User: The target is an HPt domain-containing protein from diatoms (Bacillariophyta), possibly just one domain of it: MSTQVIDWDEAMQQCGEDEEFLRELLGDLRDETNTQMAKMEEVIRNPTGSPFVELHRAAHVIKGAASNLMCSQLRDTALALESAATSAANAPDGATNPAVIDTVKAKFEELKNAVCLYNAHLTSLNV

The starting binder is a nanobody: QVQLVESGGGSVQPGGSLRLSCVVSGYTSSIRFLGWFRQVPGKGLEWVSGIKTKSGTTYYADSVKGRFTISQDNAKNTVYLQMNSLKPEDTAMYYCAALVYDETPRGLYFYWGKGTQVTVSS

Where do they meet?

Model: Numbering each chain sequentially, the nanobody's CDR3 runs along the target's N-terminal stretch, S2 to E10, which includes a short strand. Its framework, CDR1 and CDR2 cover the target's helix from E109 to S124 and reach N126 beyond it. All structures and binding outcomes here are computer predictions, not measurements.

User: Take the starting design as the incumbent, the best so far. Does the L108T/Y111F variant gain or lose affinity?

Model: It gains predicted affinity and becomes the incumbent. In CDR3, L108 lies against target I6 and W8. Threonine gives that up but keeps the backbone pairing with target V5 and I6, and adds hydrogen bonds to target H121 and the I6 backbone. F111 touches target S2 as the tyrosine does, while binder Y101 loses its bond to target D9. The small polar side chain plausibly suits 108, though neither swap is tested alone.

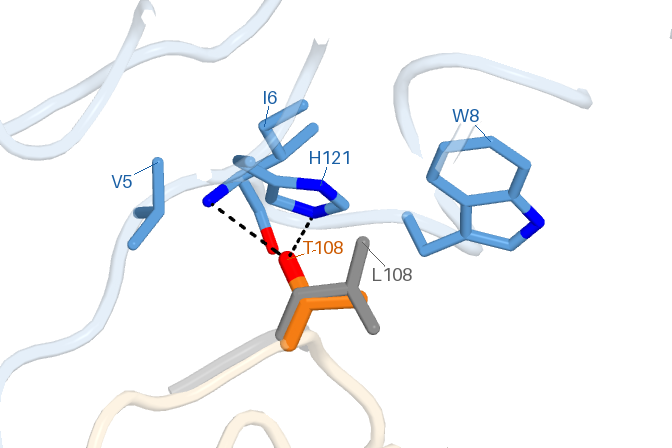
L108T beside target V5, I6, W8 and H121, with the old side chain gray, the new one orange and target residues blue. Each close-up shows one of several predicted models, with close polar atoms joined by dashes; the text counts only contacts that most of the models share.

User: Is the F111I variant a tighter or a looser binder?

Model: Looser, by prediction. The phenylalanine rests against target S2, whereas isoleucine only grazes M1 and S2. A flat ring probably covers this end of the target better than a shorter, branched side chain.

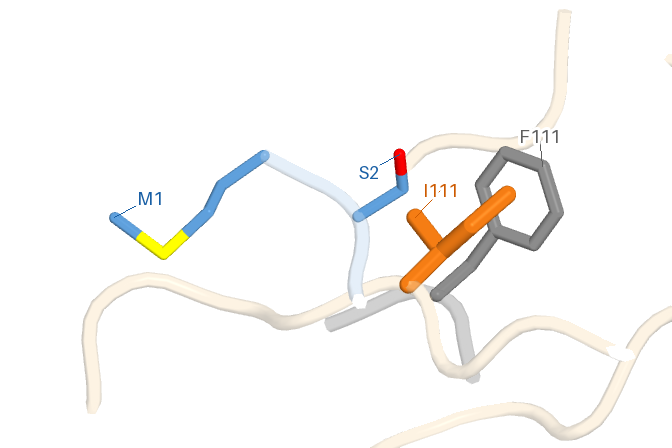
F111I near target M1 and S2.

User: What is the verdict on E103S/F110Y: help, hindrance or neither?

Model: A predicted hindrance, so the incumbent stays. CDR3 position 103 has no lasting contact with either residue. F110 nestles among target V5, L117, A120 and H121. Tyrosine keeps V5 and L117, loses A120, and hydrogen-bonds to the helix backbone at L117 and H121. These contacts don't reveal which swap is costly.

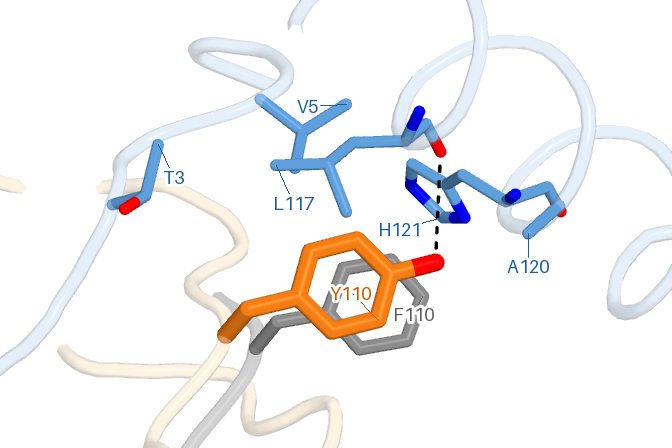
F110Y among target T3, V5, L117, A120 and H121.

User: Is R32E/F110Y going to bind worse?

Model: No, it is predicted to bind far better, and it takes over as incumbent. Y110 again bonds to the backbone of target L117 and H121, although the backbone links from binder 110 to target T3 and binder W112 to target M1 disappear. Position 32, in CDR1, stays off the target. Since F110Y appears in both a loss and a gain, its companion swap evidently matters. Reversing the charge at 32 might suit an acidic target from a distance, but no contact shows this.

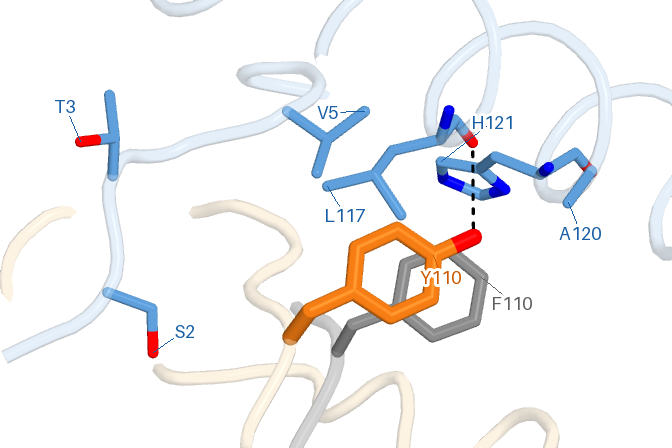
F110Y with target S2, T3, V5, L117, A120 and H121.

User: What is the effect of R106Q?

Model: Negative, in the model. In CDR3, R106 forms a salt bridge with target D9. Glutamine still touches D9 and keeps the backbone bond to target Q4, but cannot pair charges. With target D7, D9 and E10 clustered here, the positive charge is probably what is missed.

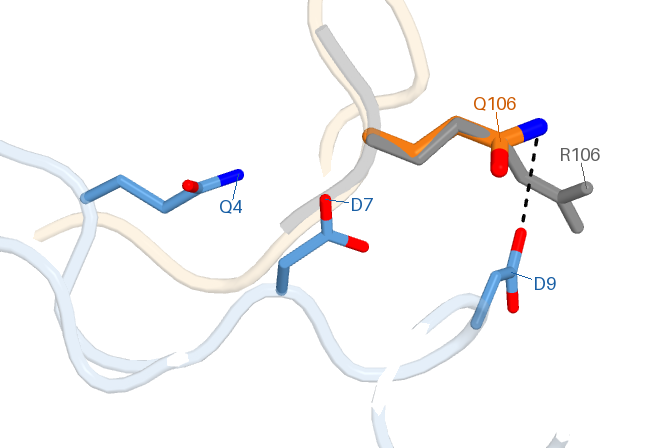
R106Q near target Q4, D7 and D9.

User: Does K52S/Y109T lose or gain affinity?

Model: It loses a great deal of predicted affinity. K52, in CDR2, leans on target S124 and bonds to its backbone, while serine makes no lasting contact. In CDR3, T109 still lies along target S2, T3 and Q4 but lacks the tyrosine's hydrogen bond to Q4. Both swaps shorten a side chain and remove a bond, so either could be responsible.

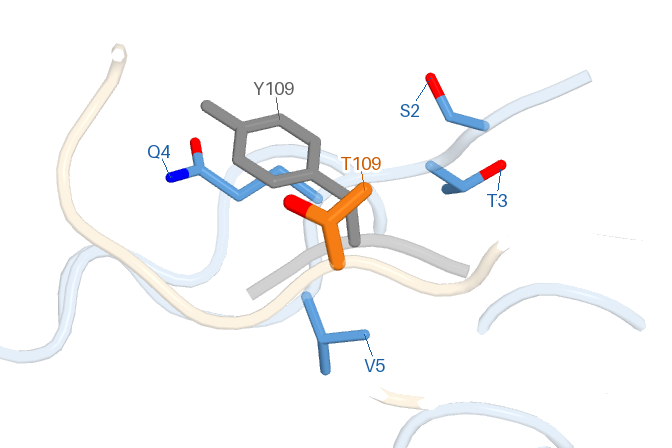
Y109T alongside target S2, T3, Q4 and V5.

User: Tighter or looser with S29D/E103S?

Model: Tighter in the prediction, making this the new incumbent. Neither 29, in CDR1, nor 103 holds a contact with the target before or after, so the contacts don't explain the gain. E103S also belongs to an earlier losing pair, so it cannot be called helpful by itself.

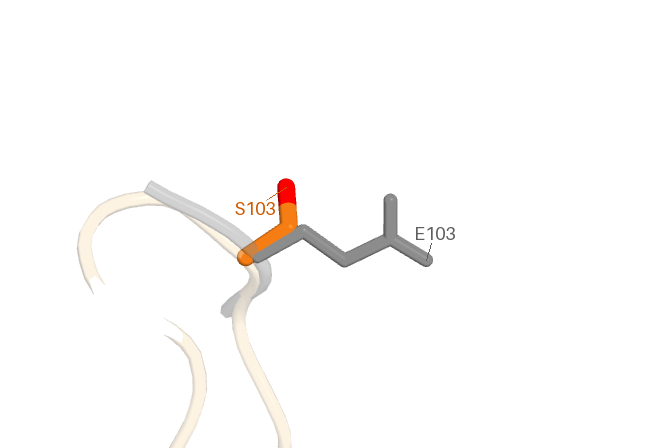
E103S, with no target residue close enough to be drawn.

User: Does F33W help or hinder?

Model: It is computed to hinder severely. F33, in CDR1, sits against target S124, and so does tryptophan. The larger ring gains no new partner and may fit poorly by the helix end, though the contacts show no clear cause.

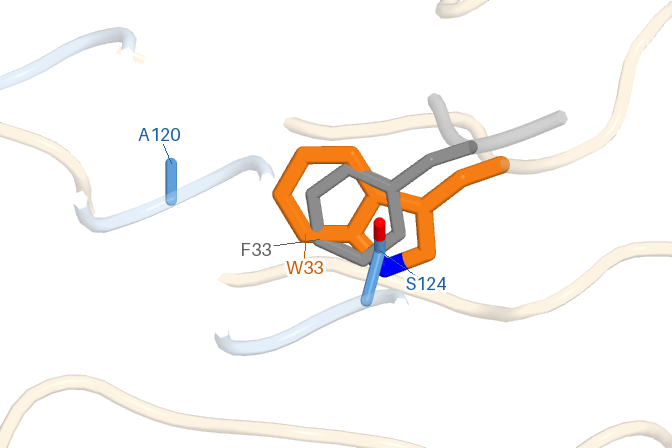
F33W next to target A120 and S124.

User: Will F33H/Y101R bind worse?

Model: Yes, far worse by prediction. In the incumbent, F33 meets target S124, and Y101 in CDR3 lies against target W8 and bonds to D9. The variant cannot be placed reliably on the target, so its contacts are unknown. Trading two largely hydrophobic rings for more polar groups may weaken both spots, but the blame can't be divided.

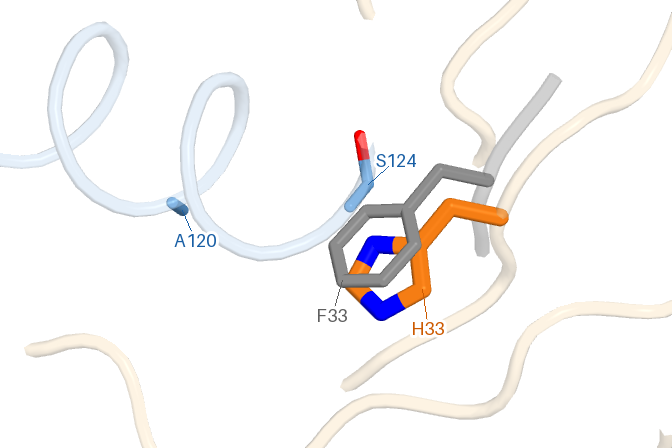
F33H near target A120 and S124.

User: What effect does G107E/Y110W have?

Model: A strongly negative one, as modelled. G107, in CDR3, only brushes the target. Glutamate bonds to target Q4 but puts its negative charge beside target D7. W110 reaches target A120 and restores the T3 backbone link, but loses the bond to H121. Binder R106 shifts its backbone bonding from target Q4 to W8 and D9, and binder Y101 and Y109 lose their bonds to target D9 and Q4. Charge repulsion and added bulk could both be unsettling the loop.

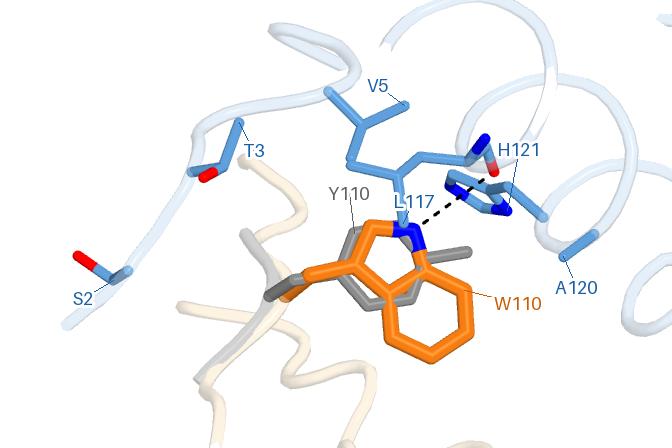
Y110W amid target S2, T3, V5, L117, A120 and H121.

User: Is affinity gained or lost with Y59H/G107I?

Model: Lost, by a wide predicted margin. In CDR2, H59 keeps the tyrosine's contact with target T123 but not its hydrogen bond to N126. I107 presses against target Q4 and D7, binder R106 again shifts toward target W8 and D9, and binder Y101 and Y109 lose the same bonds. Seeing this rearrangement with both a charged and a hydrophobic residue suggests that 107 has little room for a side chain, although both variants carry a second swap.

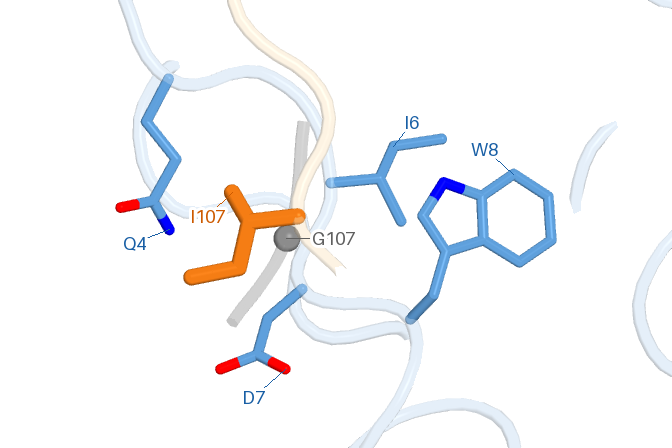
G107I beside target Q4, I6, D7 and W8.

User: Does T53R make a tighter or a looser binder?

Model: A much looser one, the model predicts. Neither residue at this CDR2 position engages the target, so the contacts offer no explanation. Arginine might disturb the loop that presents binder K52, but that is conjecture.

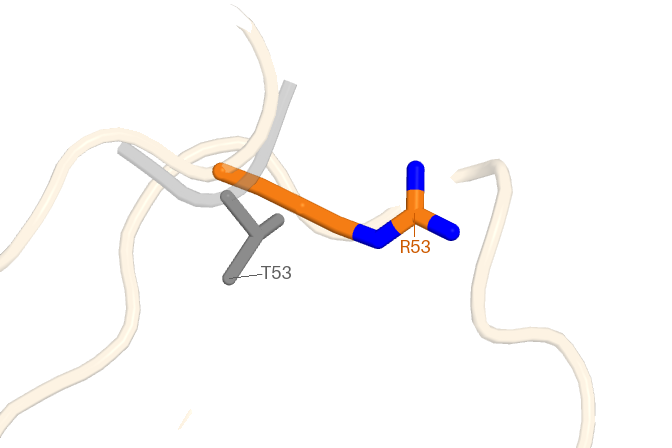
T53R, with no target residue within drawing range.

User: Is P105N a help or a hindrance?

Model: A predicted help, and it becomes the incumbent. Proline at this CDR3 position scarcely reaches target Q4, whereas asparagine bonds to it through the backbone. Binder R106 gains salt bridges with target D7 and E10, and binder Y101 settles against target D9. Removing proline frees a backbone NH and relaxes the loop, which may let it meet the acidic patch more closely.

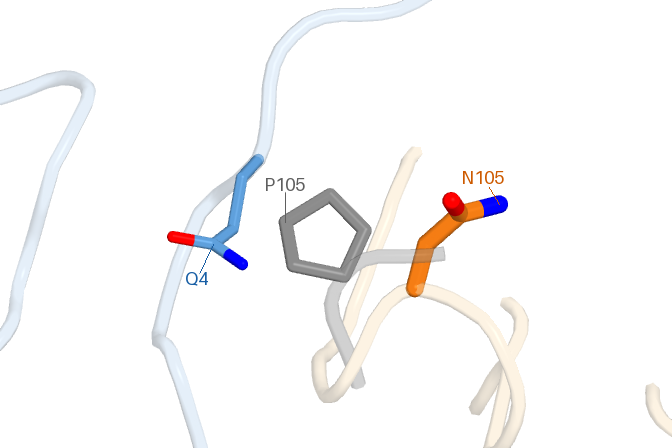
P105N beside target Q4.

User: Is T57S/Y101I going to bind worse?

Model: Yes, the prediction is much worse. Position 57, in CDR2, stays clear of the target either way. Y101 touches target W8 and D9 and bonds to D9, and isoleucine keeps none of this. Binder R106 also loses its bridge to target D7, and binder Y109 its contact with T3, though binder Y110 regains a backbone link to T3. Losing the tyrosine is the likelier cause, but it is not isolated.

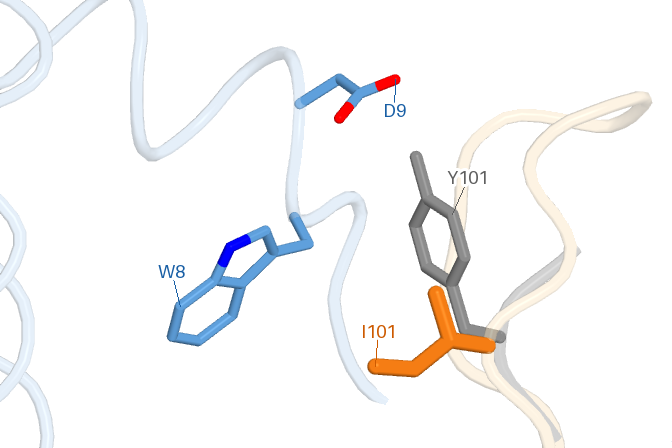
Y101I near target W8 and D9.

User: And the effect of Y59W/L99Y, briefly?

Model: Heavily negative, in the prediction. In the incumbent, Y59 lies on target T123 and bonds to N126, while L99 in CDR3 contacts target H121. The model finds no trustworthy arrangement for the variant. Both swaps add bulk against the target's helix end, so crowding is a possible reason.

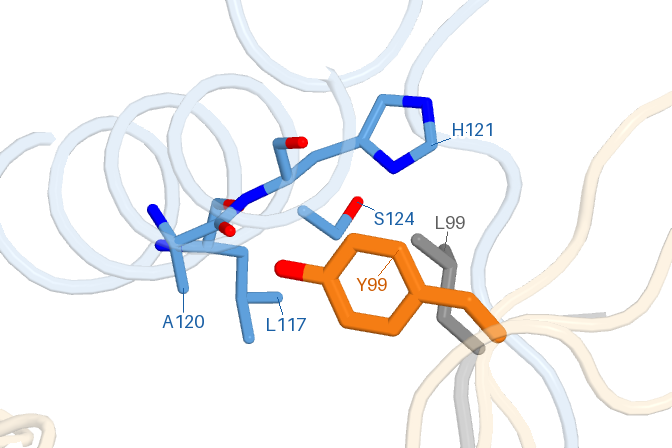
L99Y with target L117, A120, H121 and S124.

User: Does Y59I/Y110F gain or lose affinity?

Model: It suffers a large predicted loss. I59 keeps target T123 but lets go of N126. F110 keeps target V5 and L117 but cannot bond to the helix backbone. Backbone links to target T3 and M1 return and binder K52 picks up N126, while binder Y109 leaves target S2. The two missing tyrosine hydroxyls may outweigh the regained bonds, with their separate shares unknown.

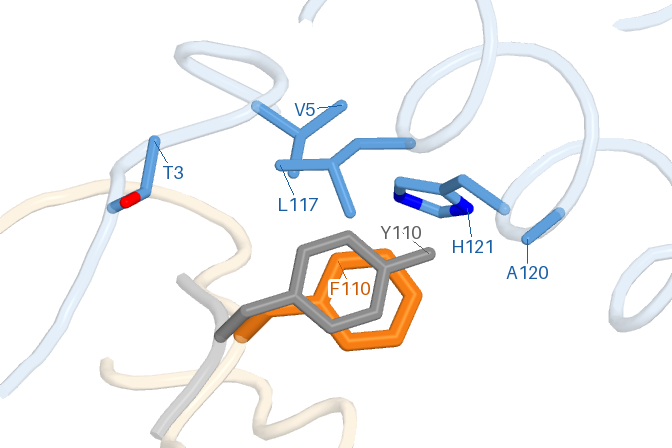
Y110F among target T3, V5, L117, A120 and H121.

User: Which design is best overall?

Model: The incumbent carrying S29D/R32E/E103S/P105N/L108T/F110Y/Y111F, which is predicted to bind far better than the start, with a confidently modelled interface: QVQLVESGGGSVQPGGSLRLSCVVSGYTDSIEFLGWFRQVPGKGLEWVSGIKTKSGTTYYADSVKGRFTISQDNAKNTVYLQMNSLKPEDTAMYYCAALVYDSTNRGTYYFWGKGTQVTVSS

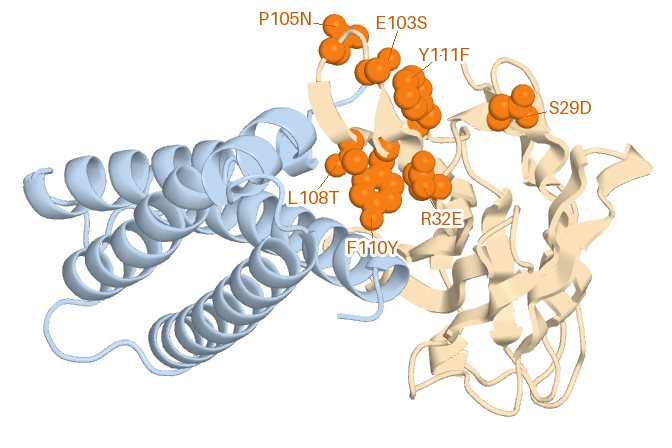
The final complex, with the target pale blue, the binder pale orange and side chains that differ from the start as orange spheres.

User: What does this target want from a binder?

Model: The predictions favor a CDR3 that pairs with the target's strand at V5 and I6 while also holding its helix. The best design does this with a small polar T108 bonding to target H121, and Y110 bridging target V5 and L117 with its hydroxyl toward the helix backbone. Along the target's N-terminal stretch, they favor a positive charge at binder 106 for the acidic patch, asparagine over proline at 105, glycine at 107, tyrosines at 101 and 109, and a ring at 111.

On the helix, binder F37, L45, W47 and W112 supply hydrophobic contacts that no variant tests. Near its end, the predictions favor keeping binder F33 and L99 at their present size, with K52 and Y59 long enough to hydrogen-bond to target S124 and N126.

They disfavor extra bulk at binder 33, arginine at 53, and probably side chains at 107 or swaps that strip those hydrogen bonds. Binder E32 and D29 accompany gains without touching the target. The evidence is firmest for the single swaps at 33, 53, 105, 106 and 111, and the other preferences rest on pairs.